Client: The target is an acyl carrier protein from Sneathiella: MDNKTSVLNAIQLLSNILECDPQSLSAEDTIETVAQWDSLNHMRLVLHLEEHLNTRLETEDAMTLFTIPAIAALLKKHSA

The starting antibody Fv is: VH: EVQLVESGGGLVQPGGSLRLSCAASGFTFSRYPISWVRQAPGKGLEWVSVIFGDIYINYADSVKGRFTISRHNSKNTLYLQMNSLRAEDTAVYYCARRKAGSDVWGQGTTVTVSS VL: DIVMTQSPSFLSASVGDRVTITCRASQGIYTPVAWYQQKPGKAPKLLIYATSKLQSGVPSRFSGSGSGTEFTLTISSLQPEDFATYYCQQLSSSLKYTFGQGTKLEIK

Structure prediction before any mutation:
């Protein structure tokens, strides 16, 4: 999975959780820049990622998921 | 109206303790990241700590082990417990929530650590 | 940790000038940069978030750009109310914030 594809996948995954338009999100977005990205939706994101990846996230990974690039990096890490 | 109001600053001796408060109104602070940011006299901004709901807390290395961020949900208030204070902790302390379209900072509360 | 270094540290300019302030990260960053304006005795005010997005209520003469290690804030035509100190700020993926050391913009 290349970097562009992992970012697009991160955007799609997050927009589904937040119930927002994926076109409203970009690689520059973080938990502070997206109005719908609150603590409840963040917990939903973590649980959904564990289901999607069929694995339990390590504590270090789970504690660094506050940006689109971080989500994308996690998806790329598990894509093989 | 969305507001953050800091309180609890004062003069304290090195090695002493002080608790700062940040009262939020107009929004539920537990849903968003809220940070403490400080500014020493004549110096730039320095991030101190963040709390995000029940799920995450982080600290700057300079305060880790000495400062504790916490909250009281029913009062919509967060706290910064500062222990083992040093002269370099002298600053104006702000609490802040930055969110797209809604950047909110308090007025700041002054902490002076001096003999 | 990432260090954010602003240049210049001081800038003297006239009303109407085009001003550029640069913020350099100590290593390439994937996360965006914000820009703040601070006047004496006041809390900082957000100008730009997500590297290039203008905060509501901020005049369009402010703009931001950059990627990787180099980010810029530009004021296209300086106004009297723009004389202030400017900070860049980076947010890490672990909610750790880093501010640049600041750029003081003074009237010439």

Consultant: All structures and outcomes here are computed, so any statement about binding is a prediction, not a measurement.

Client: Numbering each chain sequentially, what does VL Ala50Thr do? This CDR-L2 alanine grazes target Glu28 and Thr33.

Consultant: It is computed to be neutral. Threonine only brushes target Thr33, apparently adding little.

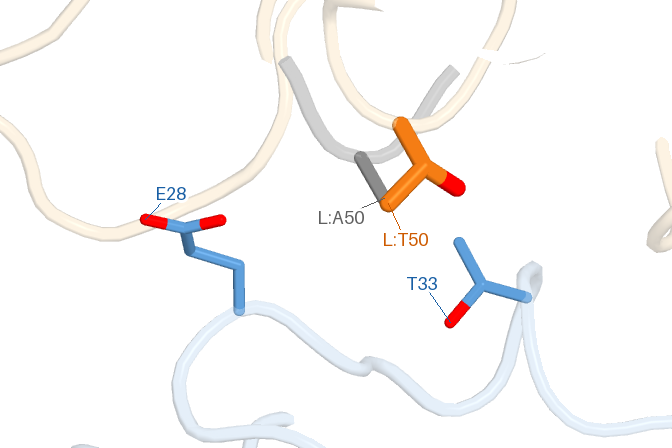
VL Ala50Thr near target Glu28 and Thr33, with the old side chain gray, the new one orange and the target blue. The close-ups each come from a single predicted structure, whose polar contacts are dashed; the description keeps to bonds found in a majority of the models.

Client: What about VL Ala50Ser with VL Ser92Arg? Ser92, in CDR-L3, skims target Thr67.

Consultant: The pair ties in silico. Both new residues remain at the fringe of the target, and VL Thr31 loses target Thr67.

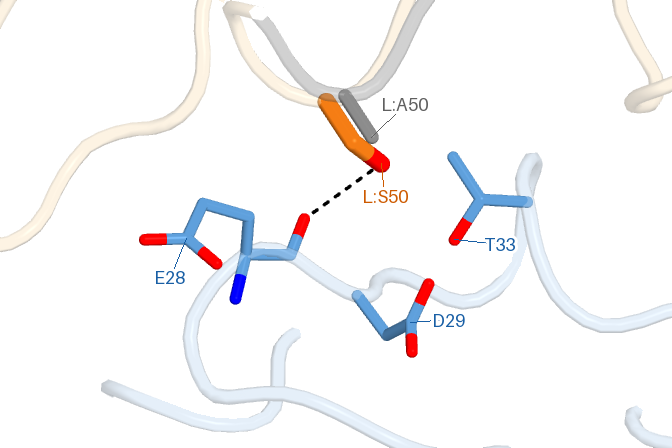
VL Ala50Ser near target Glu28, Asp29 and Thr33.

Client: VL Ser93 rests against target Thr64 and forms a backbone hydrogen bond with Phe66. How does Ser93Pro fare?

Consultant: No real change is expected. Proline keeps both interactions and reaches target Ala70, seemingly without benefit.

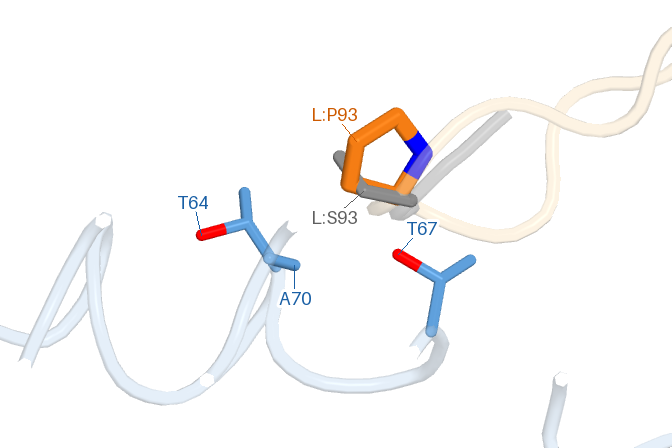
VL Ser93Pro near target Thr64, Thr67 and Ala70.

Client: And VL Ser93Lys, replacing the same serine?

Consultant: That is also computed to be neutral. Lysine lies against target Thr64 and Ala70 but loses the hydrogen bond, which suggests that bond is dispensable.

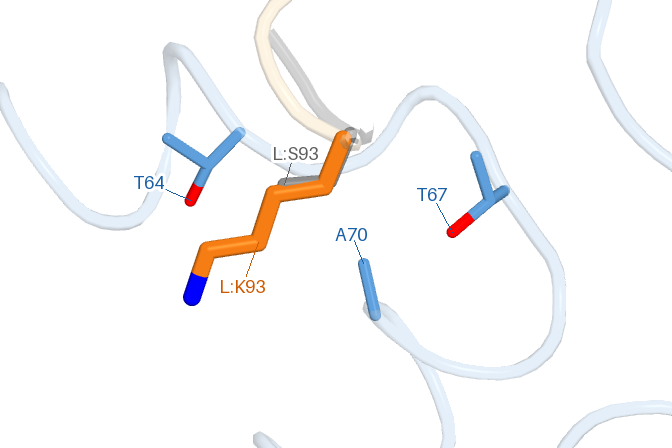
VL Ser93Lys near target Thr64, Thr67 and Ala70.

Client: VH Phe52, in CDR-H2, sits against target Ile31, Asp38, Ser39, His42 and Phe66. What happens with Phe52Trp?

Consultant: The candidate matches the running best in silico. Tryptophan touches the same residues, so either aromatic ring probably covers this patch adequately.

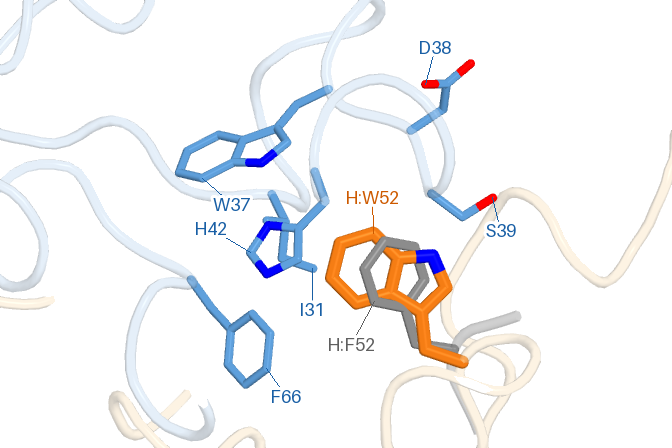
VH Phe52Trp among target Ile31, Trp37, Asp38, Ser39, His42 and Phe66.

Client: VH Asn58, also in CDR-H2, has no lasting target contact. What does Asn58Arg do?

Consultant: It is expected to help, and becomes the running best. Arginine hydrogen-bonds to the backbone of target Met63, so its longer reach is a likely reason. Nearby, VH Tyr56 gains target His42, while VH Ile55 loses Ser39, His42 and Met43.

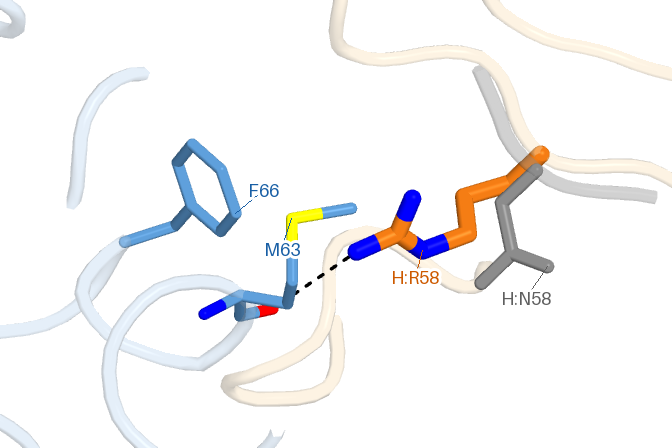
VH Asn58Arg near target Met63 and Phe66.

Client: With Arg58 in place, what about VL Ser93Gly? The serine's backbone bonds to target Phe66.

Consultant: It is expected to make little difference. Glycine keeps that bond, which needs no side chain.

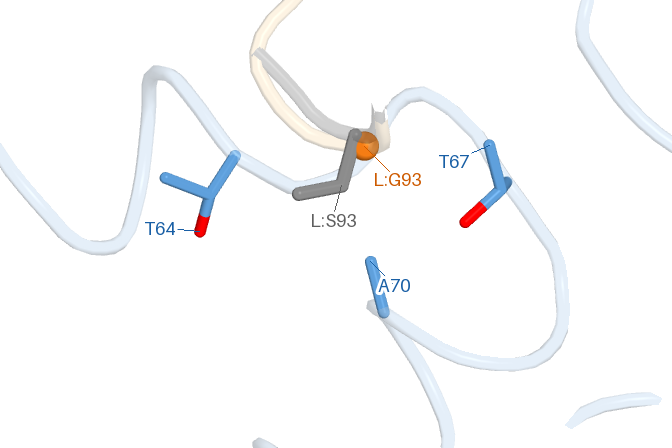
VL Ser93Gly near target Thr64, Thr67 and Ala70.

Client: VH Ala100, in CDR-H3, touches target Thr33 and makes a backbone hydrogen bond with Glu32. How about Ala100Lys?

Consultant: This underperforms in silico and is dropped. Lysine retains both contacts, but VL Tyr49 loses target Thr33 and VL Lys53 loses its salt bridge to target Asp29. The long, charged side chain may disturb the neighboring VL loop.

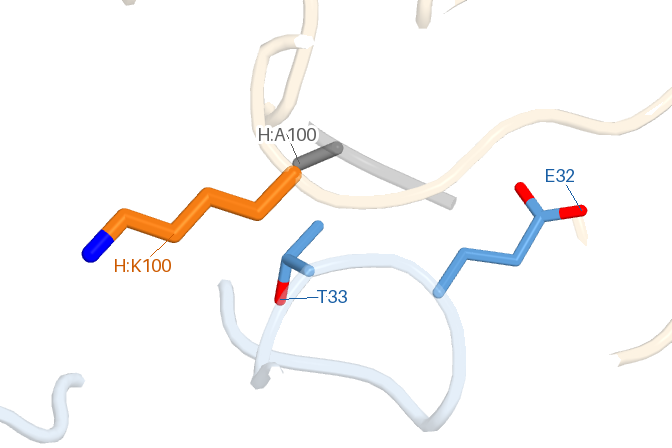
VH Ala100Lys near target Glu32 and Thr33.

Client: What does VL Ala50Val do, given the alanine's faint contact with target Glu28 and Thr33?

Consultant: The computed effect is neutral. Valine settles against target Thr33, while VL Tyr49 and Lys53 lose the same contacts as in the previous candidate. Those losses alone therefore seem insufficient to explain that result.

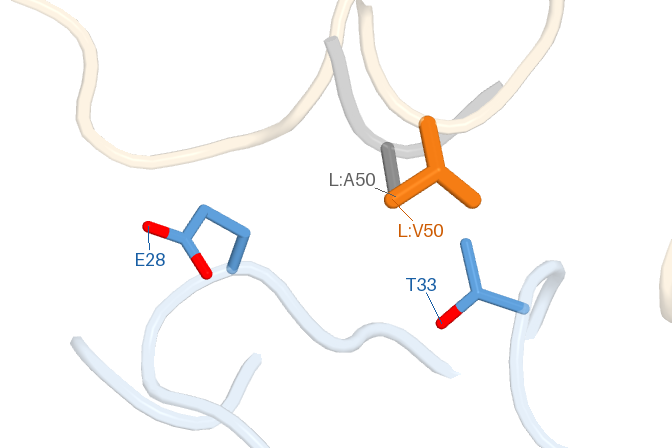
VL Ala50Val near target Glu28 and Thr33.

Client: What if VH Lys99Ile accompanies VL Ser93Gly? Lys99 hydrogen-bonds to the backbone of target Ile31 and Trp37 and touches Ala35; Ser93 bonds to Phe66.

Consultant: Together they are expected neither to help nor to hurt. Isoleucine has no steady target contact, while glycine's backbone bonds to target Leu65 and Phe66. Either the lysine's bonds matter little or the changes offset each other.

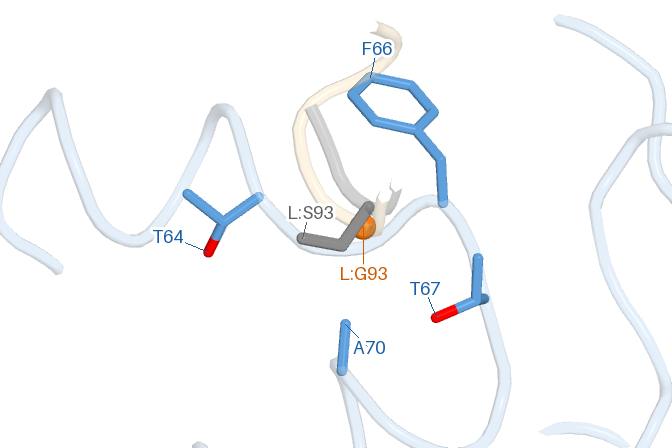
VL Ser93Gly near target Thr64, Phe66, Thr67 and Ala70.

Client: How about VH Ser30His with VH Tyr56Phe? Ser30, in CDR-H1, has a backbone hydrogen bond to target Ser39, and Tyr56 lies against target His42, Met63 and Phe66.

Consultant: The candidate comes out level in silico. Histidine merely brushes Ser39, while phenylalanine keeps the tyrosine's partners and adds target Met43. The ring probably matters more than its hydroxyl.

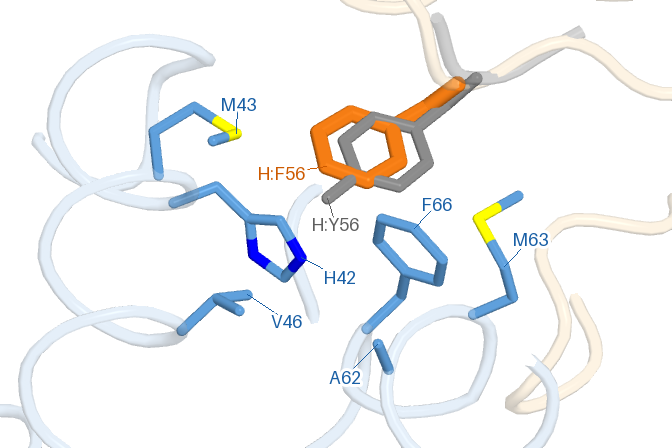
VH Tyr56Phe among target His42, Met43, Val46, Ala62, Met63 and Phe66.

Client: What about VL Leu91Phe with VL Ser93Glu? In CDR-L3, Leu91 touches target Glu32, and Ser93 has its backbone bond to Phe66.

Consultant: The pair is computed to be favorable, and both enter the running best. Phenylalanine spreads across target Thr30, Ile31, Glu32 and Phe66, while glutamate trades the bond for contact with Thr67. VH Arg58 also gains a salt bridge to target Glu60, though some VL contacts elsewhere disappear. The broader aromatic packing is a plausible reason, but neither substitution is tested alone.

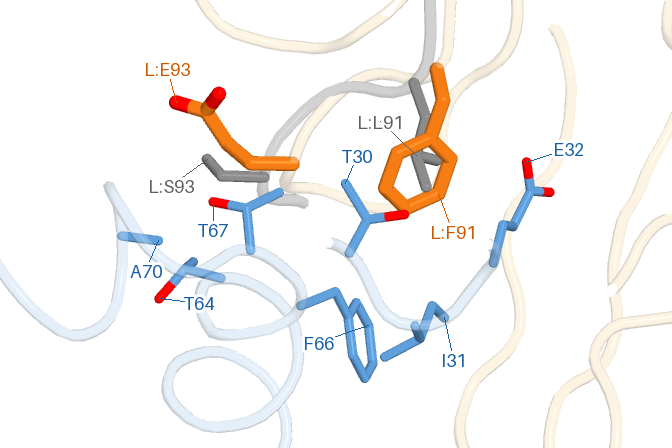
VL Leu91Phe and Ser93Glu near target Thr30, Ile31, Glu32, Thr64, Phe66 and Thr67.

Client: VL Glu93 now leans on target Thr67. What does Glu93Gly do?

Consultant: It outperforms the running best in silico and is carried forward. Glycine only skims the target from Met63 to Thr67, so the contacts don't explain the gain. Since serine, proline, lysine and glycine behave alike in earlier candidates, the benefit may come from removing a negative charge near an acidic target.

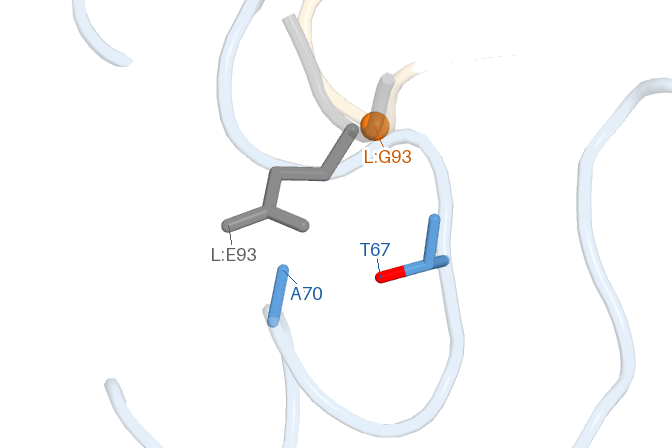
VL Glu93Gly near target Thr67 and Ala70.

Client: And VH Ala100Lys with VL Gly93Pro? Ala100 now touches target Ala35 and keeps its backbone bond to Glu32, while Gly93 skims that same stretch.

Consultant: This is computed to be strongly unfavorable, so neither stays. Lysine keeps the bond but shifts to target Thr33, and proline makes only light contact. VH Tyr56 loses target Thr59 and Ala62, and VH Arg31 loses Leu40. Lysine is suspect, given its earlier result, but proline's rigidity could also contribute in this background.

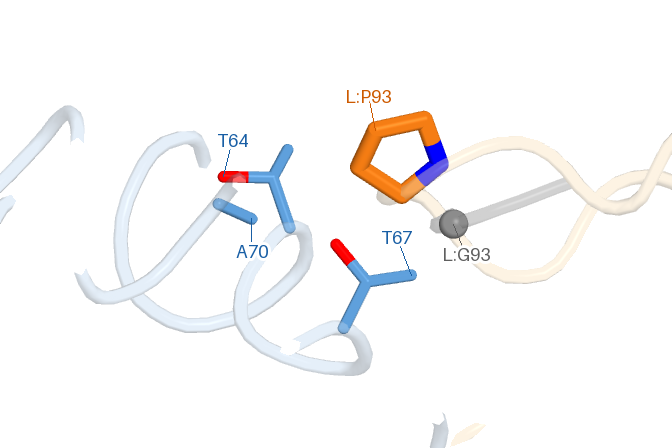
VL Gly93Pro near target Thr64, Thr67 and Ala70.

Client: How does VL Ala50Val fare on the present running best, where the alanine just brushes target Thr33?

Consultant: Again, no appreciable change is expected. Valine presses on Thr33 while VH Arg31 loses target Leu40. Extra bulk here appears to be tolerated without reward.

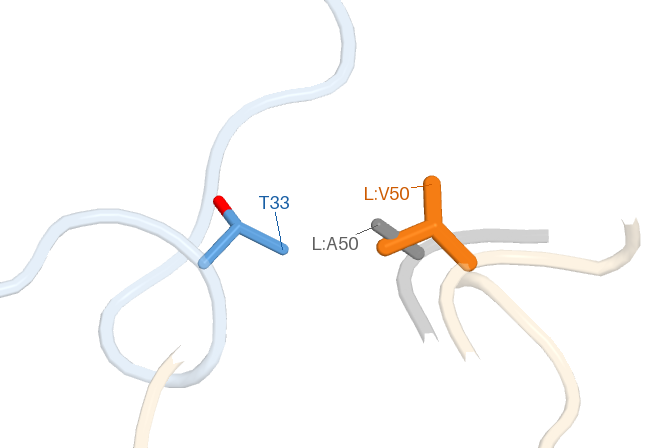
VL Ala50Val beside target Thr33.

Client: VL Gln55, in CDR-L2, makes no steady contact with the target. What about Gln55Ala?

Consultant: It is expected to help and joins the running best. Alanine has no steady contact either. Elsewhere, VH Phe52 gains target His42 and VL Ala50 closes on Thr33, while VH Ala100 loses its backbone bond to Glu32. Any effect is presumably indirect, and the contacts don't settle its cause.

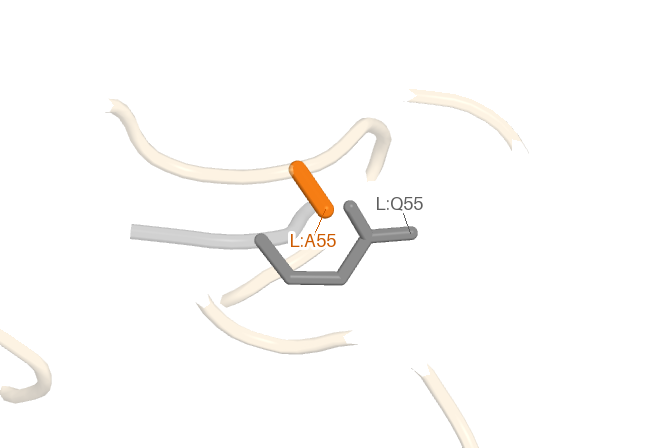
VL Gln55Ala, with no target residue close enough to be drawn.

Client: Which design is best overall?

Consultant: The one carrying VH Asn58Arg and VL Gln55Ala, Leu91Phe and Ser93Gly. It far outperforms the start in silico, and its interface is predicted with confidence: VH: EVQLVESGGGLVQPGGSLRLSCAASGFTFSRYPISWVRQAPGKGLEWVSVIFGDIYIRYADSVKGRFTISRHNSKNTLYLQMNSLRAEDTAVYYCARRKAGSDVWGQGTTVTVSS VL: DIVMTQSPSFLSASVGDRVTITCRASQGIYTPVAWYQQKPGKAPKLLIYATSKLASGVPSRFSGSGSGTEFTLTISSLQPEDFATYYCQQFSGSLKYTFGQGTKLEIK

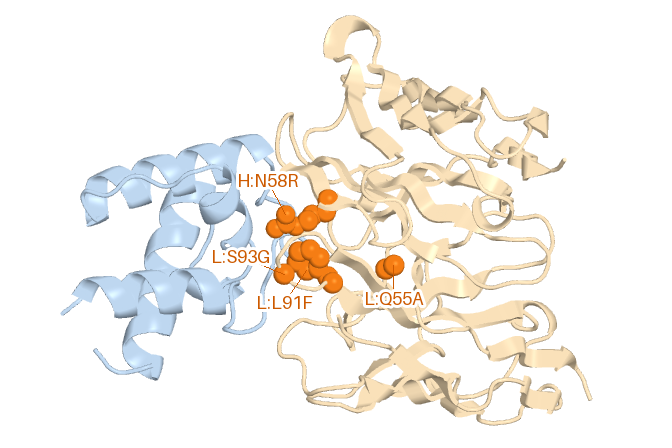
The final complex, with the target pale blue, the binder pale orange and side chains that differ from the start as orange spheres.

Client: What does this target want from a binder?

Consultant: The predictions favor aromatic rings over its exposed hydrophobic surface: VH Phe52 on target Ile31, His42 and Phe66, VH Tyr56 on His42, Met63 and Phe66, and VL Phe91 on Thr30 to Glu32. VL Leu95 adds nonpolar contact with target Met63 and Phe66. Tryptophan at VH 52 and phenylalanine at VH 56 appear acceptable.

Around that patch, the modeled interface pairs arginines with acidic residues: VH Arg31 with target Asp38, VH Arg98 with Glu32, and VH Arg58 with Glu60. VL Tyr97 also hydrogen-bonds to target Glu32. Of these positions, only VH 58 is tested by substitution.

Positive charge is not favored everywhere, though. The predictions favor keeping alanine at VH 100, choosing glycine over glutamate at VL 93, and using alanine at VL 55. They give no reason to enlarge VL Ala50, and they argue against lysine at VH 100, especially together with proline at VL 93.